User: A phenylalanine flanked by aspartates marks a mostly helical site on my target, an MmcQ/YjbR family DNA-binding protein from Bacteroidota.

The target is: MVDVHTFKTLALALPDTEELPHFDRASFRWKKKIFATLRESDSLGMVQLSLTDQDVFCAFDSGQAFYPVPNAWGKGGSTFVNLSLVREDMLADALNCAYQNLISKHTAKGKKK

The starting minibinder is: MSERERRFYERVRRRLSKEDKDLAKKLKYVLKRSRGSSSSSFQIEILWEIYEKKMGERFREVVREEEEKEKQ

Computed backbone of the complex, before any changes:
Amino acid sequence: MVDVHTFKTLALALPDTEELPHFDRASFRWKKKIFATLRESDSLGMVQLSLTDQDVFCAFDSGQAFYPVPNAWGKGGSTFVNLSLVREDMLADALNCAYQNLISKHTAKGKKK
Amino acid sequence: MSERERRFYERVRRRLSKEDKDLAKKLKYVLKRSRGSSSSSFQIEILWEIYEKKMGERFREVVREEEEKEKQ
């Protein structure tokens, strides 16, 4: 079980990240691009994972703790996190994976063809 | 994870790849990505649980055999 404060602390511990409001949620960004969000009203986290990472995390606990967003964004890797069903280390890994996914896309685009 | 641990996981992956190619690809992805700076402890924990669930005794046998080789 992880609370809202811990989610924000872990997300903001990643280098060069910031929290900004995004509709009814807090968003966590690197270079203005979102890697995670948190709906504080019901403690629903979201991380933007690669498809491979999404498959791995969603296999945990039969998809109860981590599950795809039920729309086109989910098919692209957006993954809900139920904070009541995760340990802090699980969340830290998921946030780091989302962060690294964002950096990887940015770095690959900036390097040659 | 240490380079020794990574090589151990890679040997297990190779031995089991024919039995489930999709699962082996996921493990390969995780191992390659973790060379950067990310922790992969939870991701490996998940994949180990999947291997255990799908292969049971066969998976445990492979792990045990690879562990024994490191003690020699």

How do they meet?

Reply: That phenylalanine, Phe57, forms a hydrophobic patch with Val56 and Phe60, covered by Phe42, Ile46 and Leu47 of binder helix 3. From helix 2, binder Arg33 forms a salt bridge with target Asp53. These structures and the binding effects that follow are plausible, but they are computed, not measured.

User: What does Y29S/R33K/E45Q do?

Reply: Predicted affinity is lower. Binder Tyr29 hydrogen-bonds to target Ser50 and rests against Thr52 and Asp53, whereas serine only grazes Thr52. Lys33 keeps the bridge to target Asp53 but loses Cys97, and Gln45 gives up a bridge to target Arg87. Any of these losses could matter.

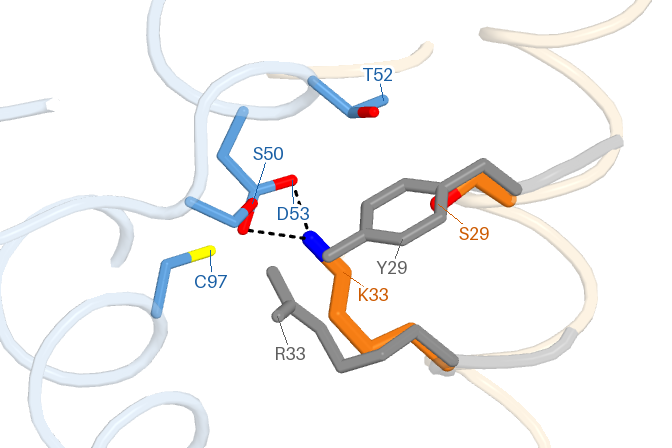
R33K and Y29S near target Ser50, Thr52, Asp53 and Cys97, with old side chains gray, new ones orange and target residues blue. These views use one predicted model apiece and draw its polar contacts as dashes; the text goes by what most predictions agree on, which may be fewer bonds.

User: And S41D?

Reply: It is predicted to weaken binding greatly, and the mutant cannot be placed reliably. Binder Ser41, at the start of helix 3, brushes target Asp93, so an aspartate there probably brings like charges together.

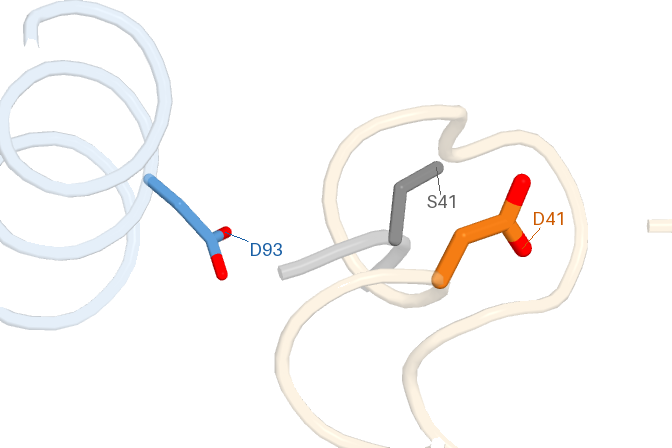
S41D beside target Asp93.

User: What about I46L?

Reply: Predicted affinity is much lower, with no dependable binding position. Binder Ile46 nestles against target Val56, Phe57 and Phe60. Leucine is similarly hydrophobic but branches differently, which suggests that shape matters on this patch.

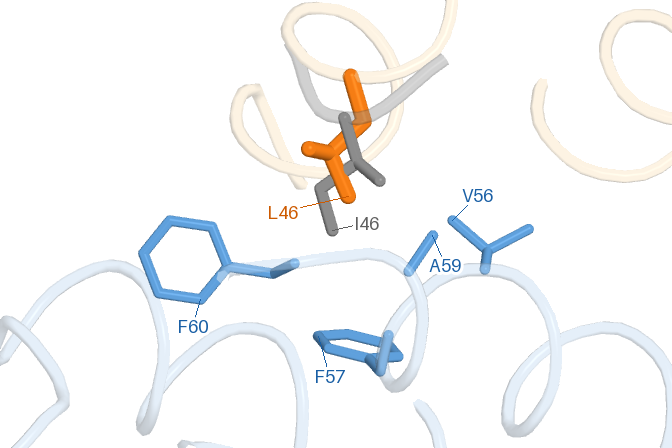
I46L with target Val56, Phe57, Ala59 and Phe60.

User: How does K26S/Q43E/L47V fare?

Reply: It is predicted to weaken binding sharply, leaving the complex uncertain. Binder Lys26 and Leu47 both lean on target Val56, and shorter side chains may not reach it. Glu43 also puts a negative charge where glutamine hydrogen-bonds to target Asp53. The effects cannot be separated.

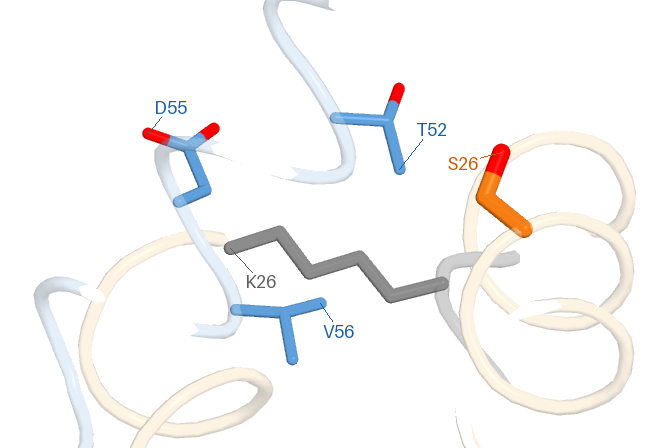
K26S near target Thr52, Asp55 and Val56.

User: What happens with R33S?

Reply: Predicted affinity is far lower, and no trustworthy arrangement emerges. Serine has neither the charge to pair with target Asp53 nor the length to lie against Cys97, so binder Arg33 looks like an anchor.

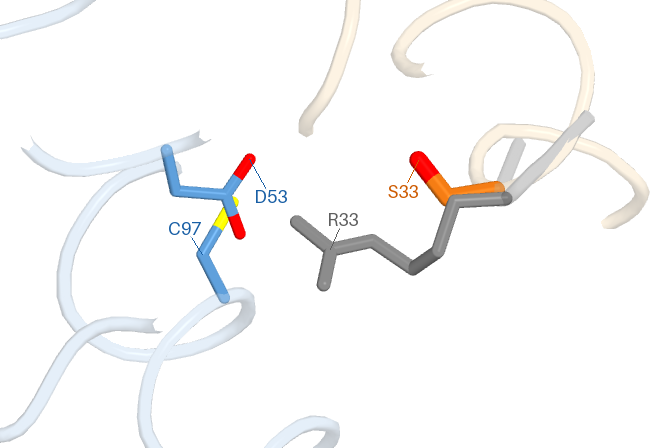
R33S with target Asp53 and Cys97.

User: And Y29S/S40F/Q43R?

Reply: This mutant is predicted to weaken binding, though its placement is doubtful. It removes the binder's Tyr29 ring and puts bulky residues at loop position 40, beside target Asp93, and at 43, against target Phe57. Crowding is possible, but no change is tested alone.

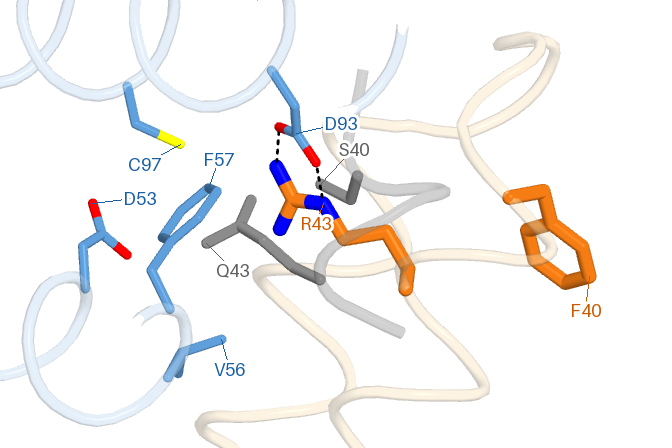
Q43R and S40F among target Asp53, Val56, Phe57, Asp93 and Cys97.

User: What of Q43D/E45Q/I46L?

Reply: Predicted affinity is much lower, without a credible docked structure. I46L is costly by itself and could suffice. Binder Asp43 may also repel target Asp53, and Gln45 cannot form the salt bridge to target Arg87.

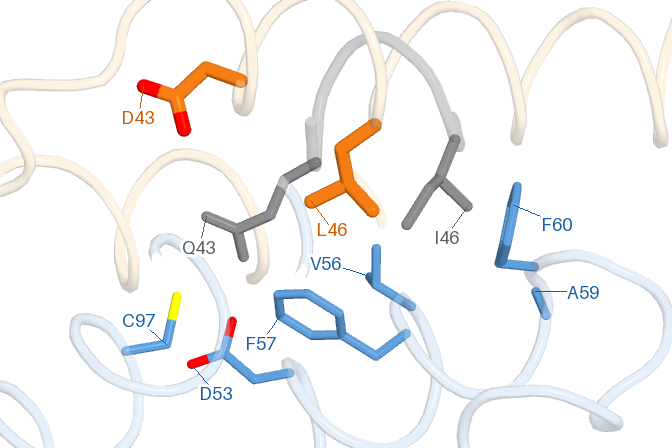
I46L and Q43D, laid onto the earlier design's pose, with target Asp53, Val56, Phe57, Ala59, Phe60 and Cys97.

User: What does Q43A do?

Reply: It is predicted to strengthen binding, and this mutant becomes the working design. Binder Gln43's contacts with target Asp53 and Phe57 give way to a hydrogen bond from the Ala43 backbone to target Asp93. Binder Arg33 now also lies against Asp53, while Ile50 eases off target Ala59. A small side chain probably lets the start of helix 3 settle toward Asp93, since free backbone NH groups at a helix start suit a carboxylate.

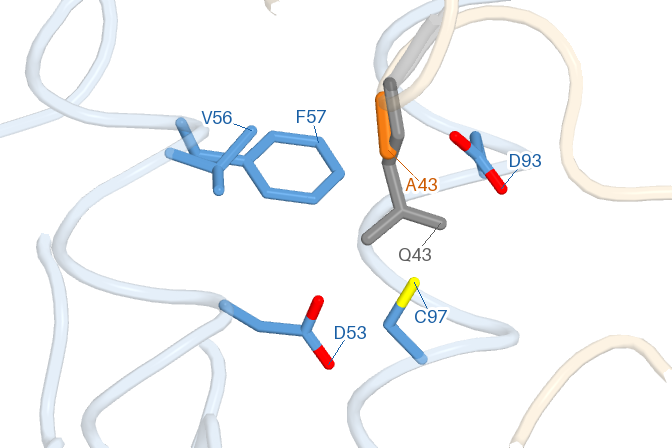
Q43A among target Asp53, Val56, Phe57, Asp93 and Cys97.

User: How about Y29E?

Reply: Predicted affinity is lower. Binder Glu29 stays against target Thr52 and hydrogen-bonds to it, but tyrosine's bond to target Ser50 is gone. In this setting the exchange apparently does not pay.

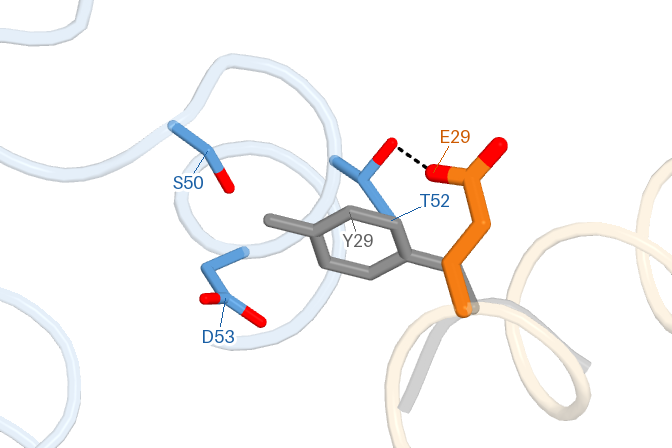
Y29E with target Ser50, Thr52 and Asp53.

User: And S37N?

Reply: Predicted affinity is about the same, so the working design keeps serine. Ser37, in the binder's loop, has no lasting contact, and asparagine only skims target Asn96.

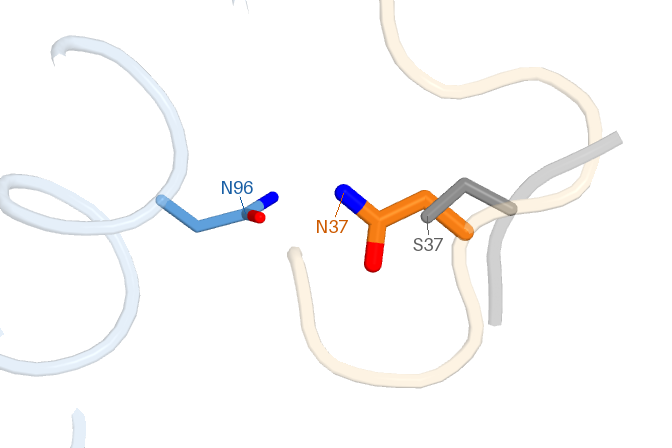
S37N near target Asn96.

User: What comes of I44V/E45K/I50Q?

Reply: Predicted affinity is higher, and all three changes are carried forward. Binder Glu45 bridges to target Arg87 but also sits near the like-charged Asp89. Lysine gives up the bridge and lightly touches Asp89, so relief of repulsion is a plausible, unisolated cause. Binder position 44 stays clear of the target, and 50 still just grazes Ala59. Meanwhile, binder Ala43 gains contact with target Phe57, and Lys26 loses target Thr52.

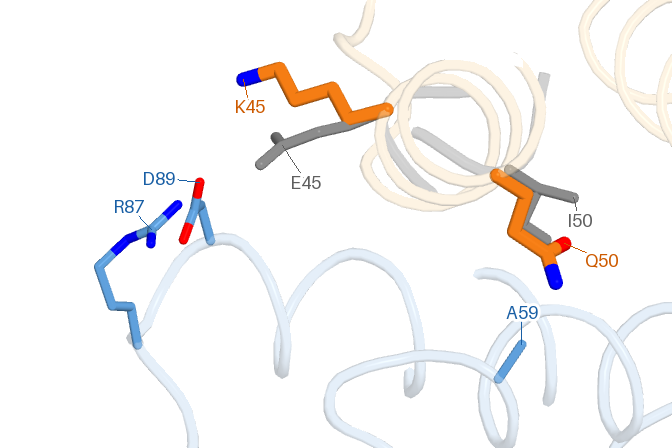
E45K and I50Q with target Ala59, Arg87 and Asp89.

User: What about E49Q?

Reply: Predicted affinity is essentially unchanged, and the change is not kept. Binder Glu49 has no steady partner, and glutamine merely brushes target Phe60. Binder Lys26 gains contact with target Asp55, but binder Asp22 also nears that acid, perhaps offsetting the gain.

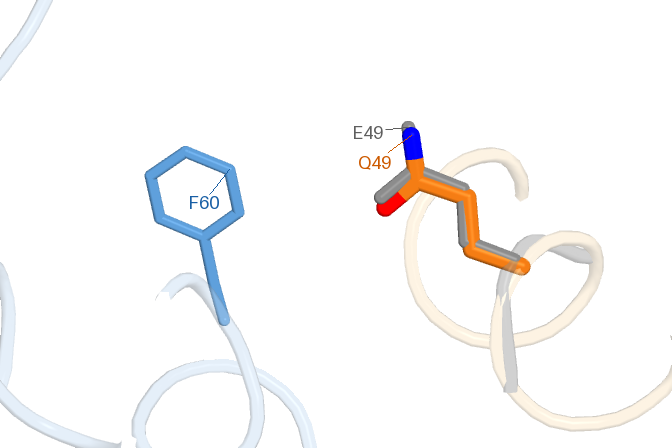
E49Q beside target Phe60.

User: How does S34V/S41D/K69R do?

Reply: The combination is predicted to weaken binding. Binder positions 34 and 69 have no persistent target contact before or after. Asp41, like serine, just touches target Asp93, making charge repulsion the likeliest cause.

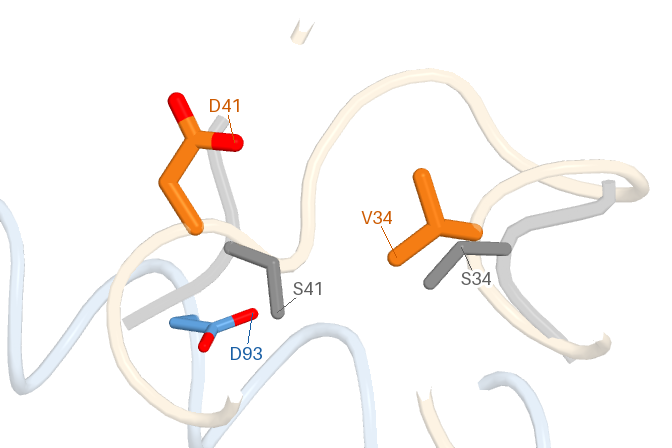
S41D and S34V, with target Asp93.

User: And Y29N/A43Q/I46M?

Reply: Predicted affinity is far lower, and the binder's position is unresolved. The mutant undoes the helpful alanine at 43, replaces the isoleucine fitted to target Val56, Phe57 and Phe60 with flexible methionine, and removes the tyrosine reaching target Ser50. Each could contribute.

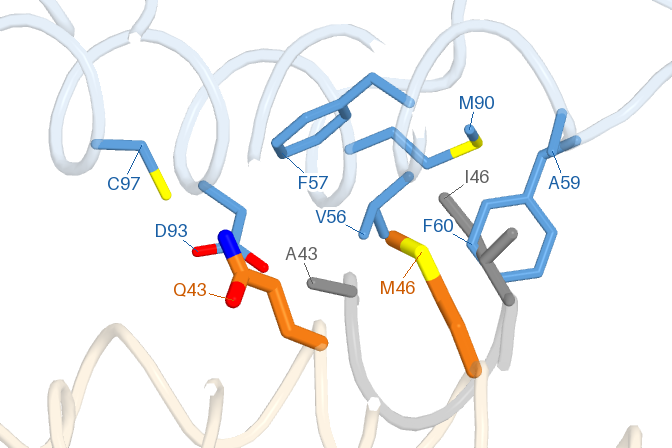
I46M and A43Q among target Val56, Phe57, Ala59, Phe60, Met90, Asp93 and Cys97.

User: What does S41D alone do to the current working design?

Reply: Again it is predicted to weaken binding greatly, with no reliable placement. Binder Ser41 still borders target Asp93, so repulsion remains a reasonable reading. The contacts do not explain why the loss is milder alongside S34V/K69R.

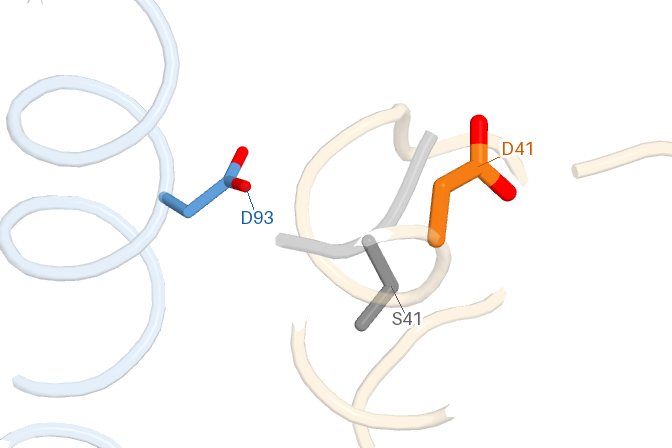
S41D next to target Asp93.

User: What about V30I/A43R/L47H?

Reply: Predicted affinity is much lower, and the model of the complex is unreliable. Binder Arg43 may crowd the spot where alanine meets target Phe57 and Asp93, while His47 offers target Val56 a more polar partner than leucine. Binder position 30, at the fringe of target Asp53, also grows, so the cause is unsettled.

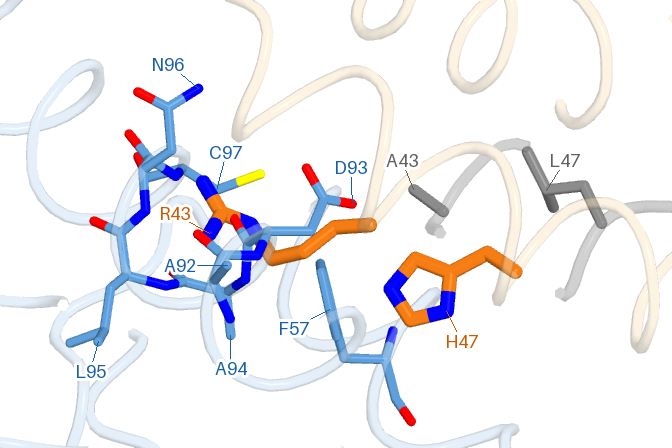
A43R and L47H, laid onto the earlier design's pose, with target Phe57 and the stretch from Ala92 to Cys97.

User: And Y29E/S37N/S40G?

Reply: Together they are predicted to strengthen binding, giving a new working design. Binder Glu29 again trades target Ser50 for a hydrogen bond to Thr52, and Arg33 loses some packing against target Asp53 but keeps its salt bridge.

The binder's loop now engages the target. Asn37 hydrogen-bonds to target Gln100, and the Gly40 backbone to target Asp93. Binder Ser38 bonds to target Asn96, while Ser39 rests on Asn96 and Cys97. Glycine's flexibility may permit this fit, since neither Y29E nor S37N helps alone on an earlier design, but S40G is never isolated.

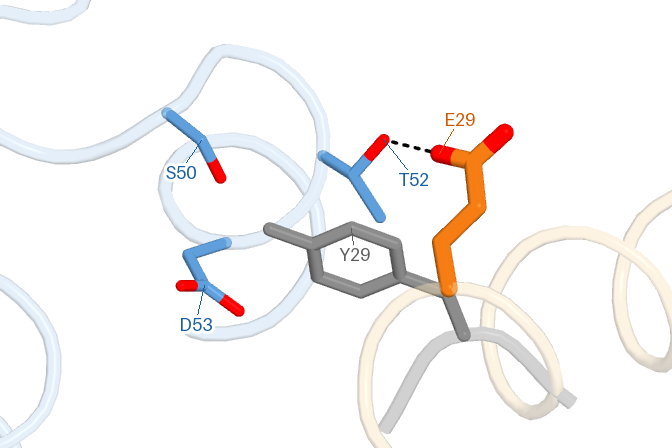
Y29E beside target Ser50, Thr52 and Asp53.

User: Which design is best overall?

Reply: That one, carrying Y29E/S37N/S40G/Q43A/I44V/E45K/I50Q. Its predicted affinity is far higher than the starting design's, and its interface is modelled with confidence.

Its sequence is: MSERERRFYERVRRRLSKEDKDLAKKLKEVLKRSRGNSSGSFAVKILWEQYEKKMGERFREVVREEEEKEKQ

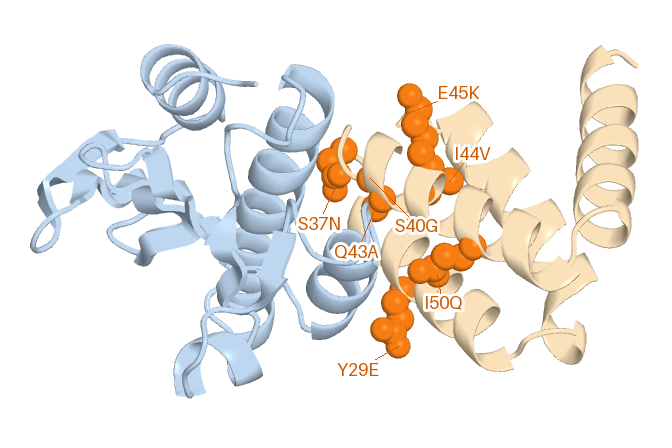
The whole final complex, with the target pale blue, the binder pale orange and side chains that differ from the start as orange spheres.

User: So what does this target want from a binder?

Reply: The predictions favor well-fitted hydrophobic side chains over target Val56, Phe57 and Phe60: binder Phe42, Leu47 and Ile46, where even leucine is a poor substitute. They favor long, positive side chains at 33 and 26, which in the final design pair with target Asp53 and Asp55.

Target Asp93 takes backbone hydrogen bonds from binder residues 40 to 43, apparently helped by alanine at 43 and perhaps glycine at 40. Small polar residues at 37 to 39 suit target Asn96, Cys97 and Gln100. Glu29 and Lys45 have support only in combination with other changes.

The predictions argue against aspartate at 41, serine at 33, reshaping Ile46 and, less directly, large or acidic side chains at 43.